# Fitting a minibinder to a bacterial lipase

The site on this bacterial lipase posed a mixed chemical problem. Acidic and basic side chains sat close together at one end, while hydrophobic and aromatic ones lined much of the rest, so a binder had to suit both kinds of surface. The starting design was a 76-residue minibinder that met the target with its first helix.

Target sequence: MGKFIVVLLLSLSANSAIAKECVVLLHGMARSEDSMEKMSKQLKTDGYRVSNYGYPSTSLEIEDIASKHVPQAIADCGNAKVVHFVTHSLGGIVLRKYLSENSIIPLGRVVMLGPPNQGSEVVDALKHVPGFEFINGPAGSQLGTEEDSVPNSLGPVTYPVGIIAGSSTFNPLLSQMLPNPDDGKVSVERTKVAGMTDHVVLPVTHTFMMRNDEVISQVKRFLKTGEFEH

Starting binder: MRKFIEELKKQALYDFLMGFLAAVYYVRKRNKDNGGDGGFSDDDYKELFRIFLILLAIFLIIIKILEDDEKKEKKQ

Predicted structure:
Amino acid sequence: MGKFIVVLLLSLSANSAIAKECVVLLHGMARSEDSMEKMSKQLKTDGYRVSNYGYPSTSLEIEDIASKHVPQAIADCGNAKVVHFVTHSLGGIVLRKYLSENSIIPLGRVVMLGPPNQGSEVVDALKHVPGFEFINGPAGSQLGTEEDSVPNSLGPVTYPVGIIAGSSTFNPLLSQMLPNPDDGKVSVERTKVAGMTDHVVLPVTHTFMMRNDEVISQVKRFLKTGEFEH
Amino acid sequence: MRKFIEELKKQALYDFLMGFLAAVYYVRKRNKDNGGDGGFSDDDYKELFRIFLILLAIFLIIIKILEDDEKKEKKQ
Repeated sequence: MGKFIVVLLLSLSANSAIAKECVVLLHGMARSEDSMEKMSKQLKTDGYRVSNYGYPSTSLEIEDIASKHVPQAIADCGNAKVVHFVTHSLGGIVLRKYLSENSIIPLGRVVMLGPPNQGSEVVDALKHVPGFEFINGPAGSQLGTEEDSVPNSLGPVTYPVGIIAGSSTFNPLLSQMLPNPDDGKVSVERTKVAGMTDHVVLPVTHTFMMRNDEVISQVKRFLKTGEFEH
Repeated sequence: MRKFIEELKKQALYDFLMGFLAAVYYVRKRNKDNGGDGGFSDDDYKELFRIFLILLAIFLIIIKILEDDEKKEKKQ
């Protein structure tokens, strides 16, 4: 009789104390955590704890963002069973920088939305125009396509990464600086990184892709299964 | 809601500024392609000012639309 009661109480306590899986959201350059709010709400509906973390994207270098802010974003997950990431644009490079020097235990799956994993030709064109760094910060200036740029110096990913690239834009002035297809800020080809698990292209813009229902559906699928729907 | 509309206002400002930087880039490139050093003539400065005014007008229209949408949401 006491053994059955102890087993039942431990079972109920384990169910009550089962840590949720957590998803950390990292916004892009010149944005805030508000840009990821729809994604956050949708992932909470699937039962995830969500760390929708705001970081200063226009005042710090990528290295400082990674070292100072990624640990805080992870800490908001508490004792989560697994920590996943969903990143937009710059946020993917921030995560890759952190993981090049640190471990996350227990790291789950990563989905990157429009990541400049090989840099962006928009940065190459505009970083020498006066005012660019004022608008975009030092991190924005680090996203060029040169071989020693931050994105190109970080090497392959060794963890599960799914990439969603956008193929639509409303900005022909920026799109003309990019190989087609592109999302207005990053070419589809330059979103790719060695070691990625999966890659899908959707007809979405860089600016709004995190709010698109098909993008959100693909994020949920990759977080659950490790692959996109093709 | 109000946070989403504020995010859109920030994005509109960013697009306005980046659009003007792109205009500066293209005028410098045109000058270099024509054998120049990337400097600006008086006509180039006038052209850039006209582009700035057009982009500013588009930006202000977008901000007005977003502010009108925000007022509608506050009444709900």

All structures and binding changes here were computed by a model, not observed in an experiment. Each variant was built on and compared with the best design so far, called the template. Edited positions always belong to the binder.

## Phenylalanine 4 to glutamine, methionine 18 to valine

Phe4 packed against the target's Arg211, and Met18 against its Phe132. The prediction classed this mutant as strongly affinity-reducing. No reliable binding pose emerged, leaving no contacts to inspect. Losing nonpolar surface at two separate places may have been the cause, but the edits could not be judged individually.

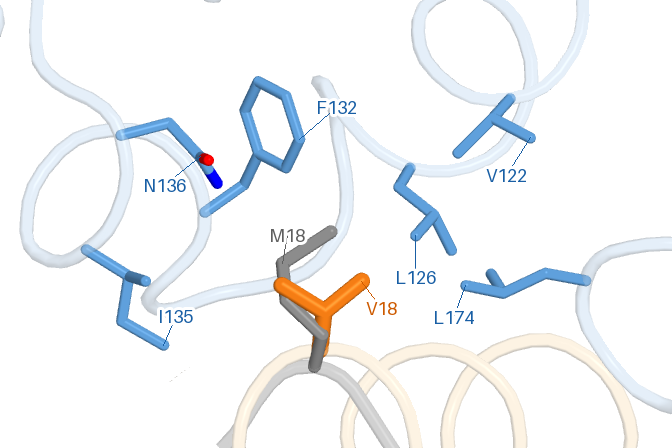
Methionine 18 to valine near the target's Phe132, Ile135 and Leu174, with the old side chain gray, the new one orange and target residues blue. Dashes in these pictures mark polar contacts in a single prediction; the text goes by what most predictions agree on, which may be fewer bonds.

## Glutamate 7 to isoleucine, tyrosine 14 to threonine

On the target, Glu7 formed a salt bridge with Arg31, hydrogen-bonded to Ser32, and lay against Ser35 and the like-charged Asp34. Tyr14 rested on Ala30, Ile135 and Asn136, hydrogen-bonding to the last. The variant gave a predicted affinity loss. Ile7 touched only Asp34, and Thr14 just grazed Ile135. Met18 picked up contact with Ile135, which apparently could not repay the lost polar bonds and ring packing.

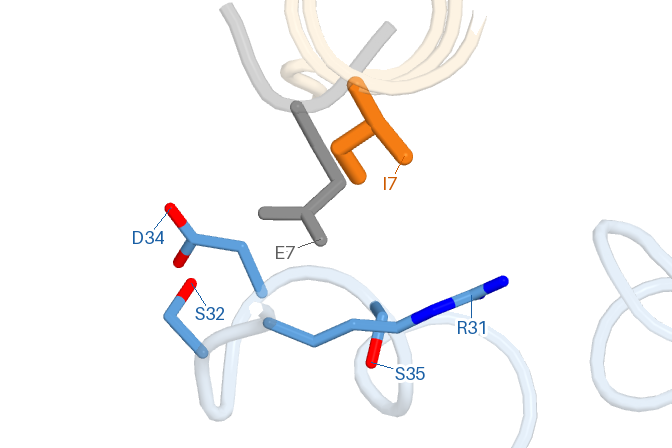
Glutamate 7 to isoleucine beside the target's Arg31, Ser32, Asp34 and Ser35.

## Methionine 18 to serine, leucine 21 to tyrosine

Both old residues touched the target's Phe132, and Leu21 also met its Val129 and Ile135. Predicted affinity following these edits turned out far lower, and the binder could not be placed with confidence. Serine may have offered this greasy patch too little, or tyrosine may have crowded it.

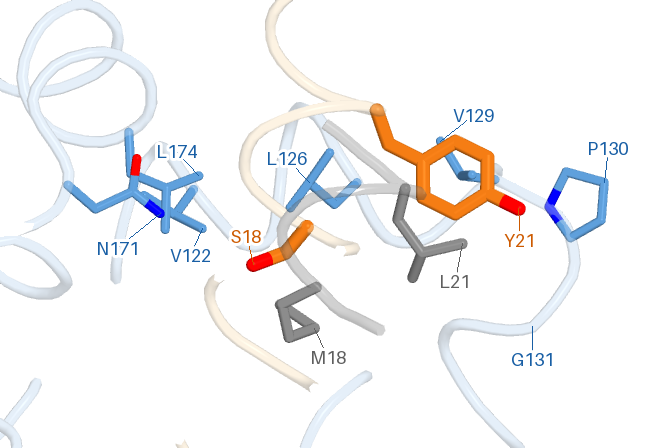
Leucine 21 to tyrosine and methionine 18 to serine, with the target's Leu126, Val129, Gly131 and Leu174.

## Phenylalanine 4 to arginine, glutamate 7 to threonine

Phe4 lay against the target's Arg211, while Glu7 paired with its Arg31. The model rated the mutant as sharply affinity-reducing. Arg4 still touched Arg211, bringing positive charges together, and Thr7 retained only contact with Ser35. Adding a repulsion while removing a salt bridge plausibly explained the drop.

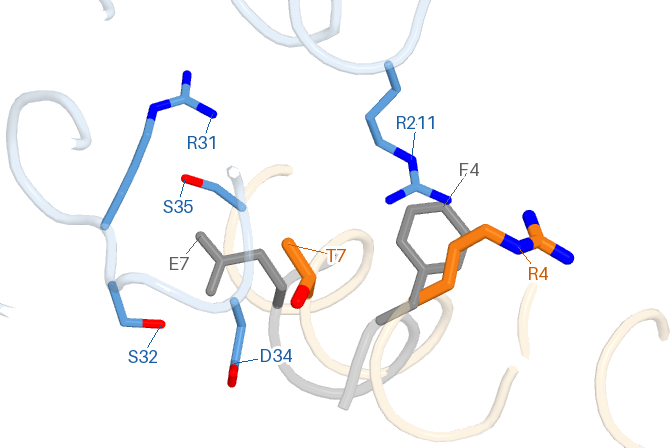
Glutamate 7 to threonine and phenylalanine 4 to arginine near the target's Arg31, Ser35 and Arg211.

## Phenylalanine 4 to leucine, leucine 60 to glutamine

Phe4 contacted the target's Arg211, whereas Leu60, on the second helix, had no lasting target contact. This variant came out at roughly predicted parity, and the template was kept. Leu4 still packed on Arg211, and Gln60 stayed out of the interface. An aromatic ring seemed unnecessary at position 4, perhaps because arginine's hydrocarbon stem also accepts aliphatic partners.

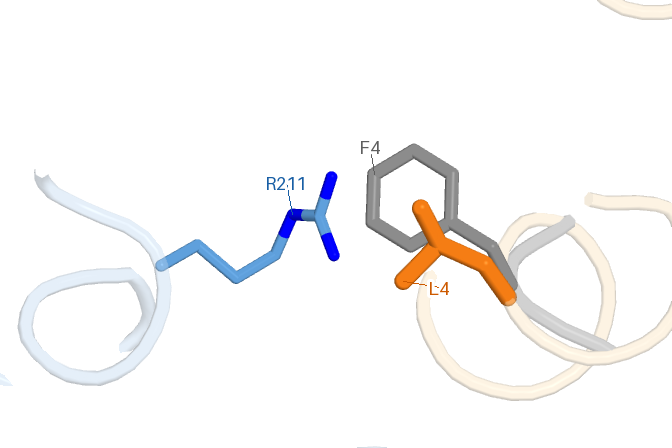
Phenylalanine 4 to leucine against the target's Arg211.

## Glutamate 7 to serine, leucine 21 to lysine

Glu7 bonded to the target's Arg31 and Ser32, and Leu21 sat among its Val129, Phe132 and Ile135. Computed affinity after these edits was much lower, with no trustworthy pose. Serine could not supply a salt bridge, and lysine would have carried a charge into nonpolar surroundings, so either could have contributed.

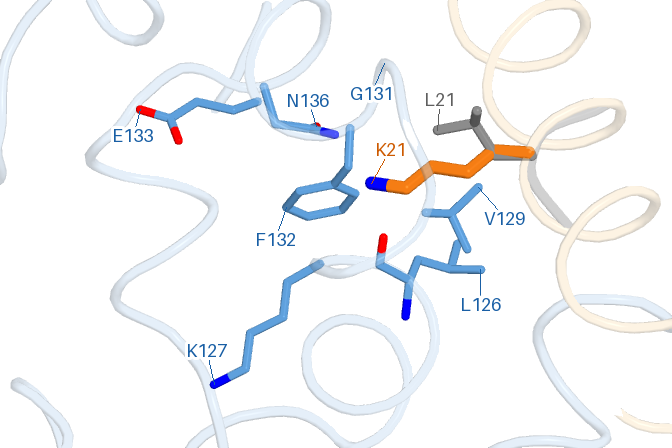
Leucine 21 to lysine, overlaid on the earlier design's pose, near the target's Leu126, Val129 and Phe132.

## Phenylalanine 4 to methionine, glutamate 7 to serine

The old side chains again faced the target's arginines, Phe4 at Arg211 and Glu7 at Arg31. The predicted classification was affinity-reducing. Met4 preserved the packing on Arg211, but Ser7 only brushed Asp34 and Ser35. The missing carboxylate looked the likelier cause, though neither edit was tested alone.

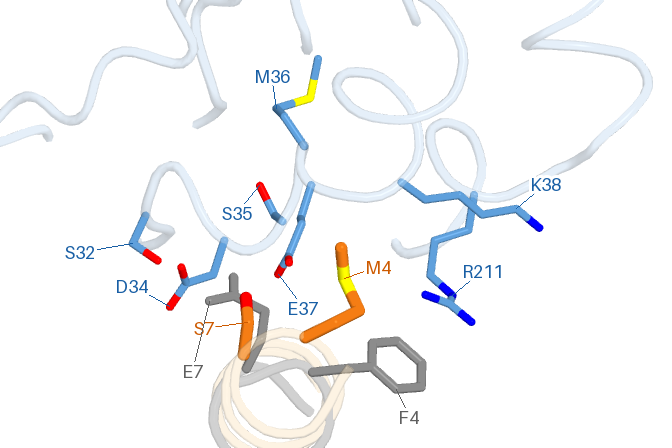
Glutamate 7 to serine and phenylalanine 4 to methionine, with the target's Asp34, Ser35 and Arg211.

## Glutamate 6 to arginine, glutamate 7 to aspartate

Glu6 had no persistent target contact, and Glu7 reached the target's Arg31 at the price of approaching its acidic Asp34. The variant yielded a predicted affinity gain and became the template.

Arg6 formed a salt bridge with Asp34. The shorter Asp7 gave up the Ser32 hydrogen bond but kept the Arg31 salt bridge, and it packed on Asp34 and Ser35 without the close charge conflict. The binder's Lys3 also gained a salt bridge to the target's Glu37. Better charge matching probably drove the gain, with the credit belonging to the pair.

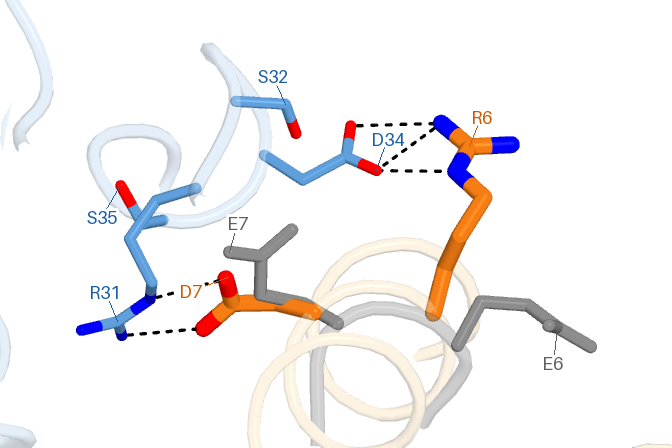
Glutamate 7 to aspartate and glutamate 6 to arginine beside the target's Arg31, Asp34 and Ser35.

## Leucine 8 to glycine, leucine 21 to methionine

Leu8 packed on the target's Phe208, and in this template Leu21 touched its Val129, Gly131, Phe132 and Ile135. Modelled affinity following the edits turned out lower. Gly8 scarcely reached Phe208, while Met21 kept its neighbours except Gly131. The binder's Asp15 gained a salt bridge to the target's Lys185, but its Arg28 lost a hydrogen bond to the His128 backbone. Glycine may have cost both packing and helix stability.

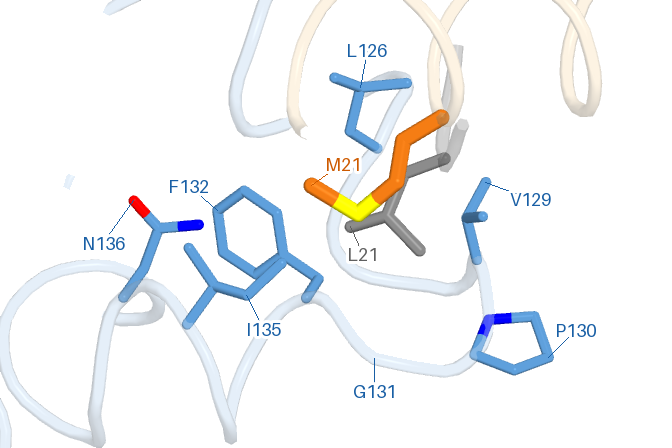
Leucine 21 to methionine among the target's Val129, Gly131, Phe132 and Ile135.

## Phenylalanine 4 to serine, lysine 10 to phenylalanine

Phe4 leaned on the target's Arg211, and Lys10 hydrogen-bonded to its Arg31 backbone. The mutant was predicted to be affinity-reducing. Ser4 hardly met Arg211, Phe10 found no stable partner, and the Lys3 salt bridge to Glu37 disappeared. Serine was probably too small to pack, and phenylalanine's side chain could not replace the hydrogen bond.

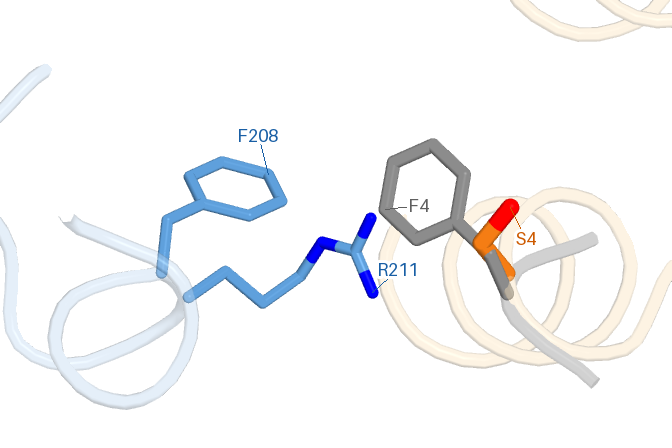
Phenylalanine 4 to serine near the target's Phe208 and Arg211.

## Lysine 3 to alanine, glycine 19 to asparagine

Lys3 touched the target's Asp34 and formed a salt bridge with its Glu37, while Gly19 made no regular contact. This variant showed a predicted gain in affinity and replaced the template, carrying Arg6 and Asp7 along.

Ala3 still touched both acids, Asn19 hydrogen-bonded to the target's Asn171, and Arg6 added packing on Asp34. The lysine salt bridge was apparently dispensable, as exposed ones often are. The new hydrogen bond, or replacing a flexible glycine within the helix, may have helped, although the edits were never separated.

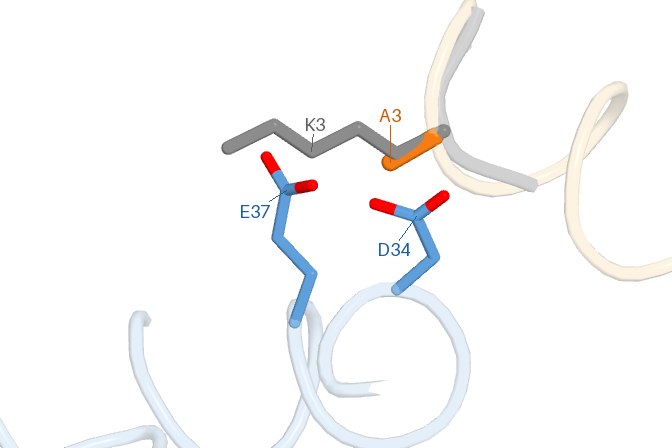
Lysine 3 to alanine beside the target's Asp34 and Glu37.

## Aspartate 7 to glutamate, leucine 21 to isoleucine

Asp7 paired with the target's Arg31, and Leu21 occupied the patch around its Phe132. Affinity after these edits was computed to be lower. Glu7 kept the salt bridge and regained hydrogen bonding to Ser32, but the repulsion with Asp34 returned and Arg6 lost its packing there. Ile21 traded Phe132 and met Leu126 instead, while Met18 touched Phe132 and Ile135. Even with charge and hydrophobicity conserved, side-chain length or branching seemed to matter.

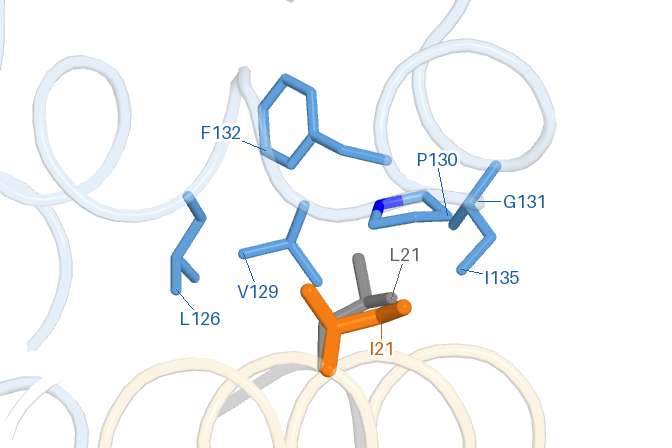
Leucine 21 to isoleucine with the target's Leu126, Val129, Phe132 and Ile135.

## Lysine 10 to leucine, tyrosine 14 to arginine

Lys10 packed on the target's Arg31 and bonded to its backbone, while Tyr14 covered the target's Ala30, Ile135 and Asn136. The model classed this mutant as severely affinity-reducing. Leu10 lost touch with the target. Arg14 preserved the Asn136 hydrogen bond and some packing, but sat near the positive Lys185. Although Asp15 paired with that lysine, Arg6 lost its salt bridge to Asp34, suggesting that the disturbance spread along the helix.

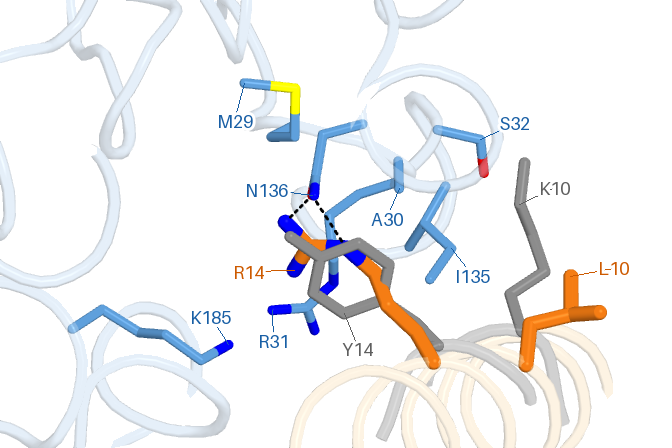
Tyrosine 14 to arginine and lysine 10 to leucine near the target's Arg31, Ile135, Asn136 and Lys185.

## Phenylalanine 4 to leucine, arginine 28 to glutamine

Phe4 packed on the target's Arg211, and Arg28 hydrogen-bonded to its His128 backbone. The variant reached approximate parity in predicted affinity and was not carried forward. Leu4 again held the Arg211 contact, while Gln28 merely skimmed Val129. The lost hydrogen bond, at the edge of the interface, probably contributed little.

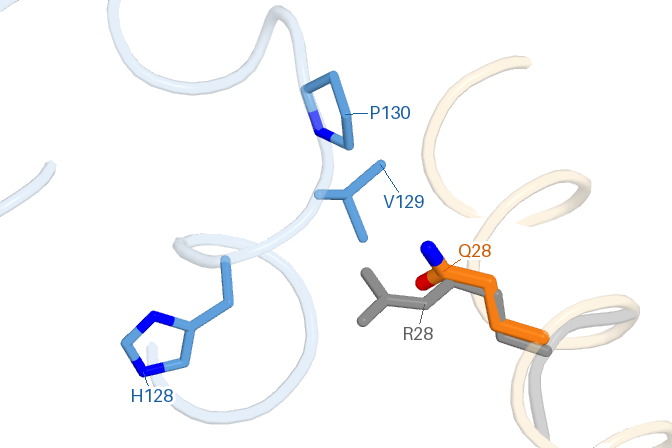
Arginine 28 to glutamine beside the target's His128, Val129 and Pro130.

## Alanine 3 to glycine, lysine 10 to arginine

Ala3 touched the target's Asp34 and Glu37, and Lys10 engaged its Arg31. Predicted affinity following these edits turned out essentially unchanged, so the template stayed. Gly3 made only slight contact with Asp34, and Arg6 lost its packing there, but Arg10 reproduced lysine's packing and backbone hydrogen bond. Position 10 seemed to accept either long hydrogen-bond donor.

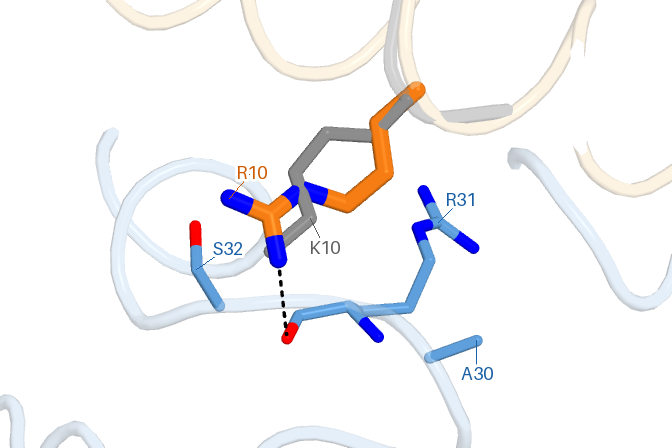
Lysine 10 to arginine near the target's Ala30, Arg31 and Ser32.

## The resulting design and what the target favored

The best design combined lysine 3 to alanine, glutamate 6 to arginine, glutamate 7 to aspartate and glycine 19 to asparagine. It was predicted to bind far better than the start, with a confidently modelled interface.

Final binder: MRAFIRDLKKQALYDFLMNFLAAVYYVRKRNKDNGGDGGFSDDDYKELFRIFLILLAIFLIIIKILEDDEKKEKKQ

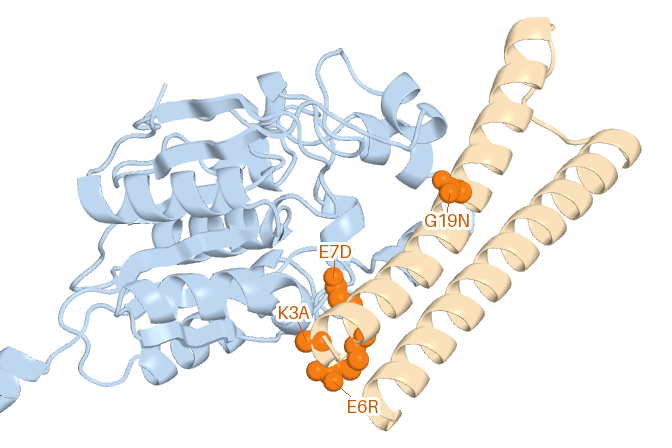
The final complex, with the target pale blue, the binder pale orange and the side chains that differ from the start as orange spheres.

At the charged end, the predictions favored arginine at binder position 6 for the target's Asp34, together with a short acid at 7 for its Arg31. Lysine or arginine at 10 suited the Arg31 backbone, and asparagine at 19 supplied a partner for Asn171. Positions 3 and 28 appeared forgiving.

For packing, they favored phenylalanine or leucine at 4 against the target's Arg211, leucine at 8 against Phe208, tyrosine at 14 over Ile135 and Asn136, and leucine at 21 against Val129 and Phe132. Binder residues Gln11, Leu17, Val24, Tyr25 and Tyr26 also lined the interface but were never varied.

Because edits came in pairs, each warning remained an inference. The predictions argued against removing the acid at 7, placing arginine at 4 or 14 near the target's own positive charges, making position 10 hydrophobic, shrinking the side chains at 4, 8, 14 or 18 to small ones, and replacing Leu21 even with a close relative.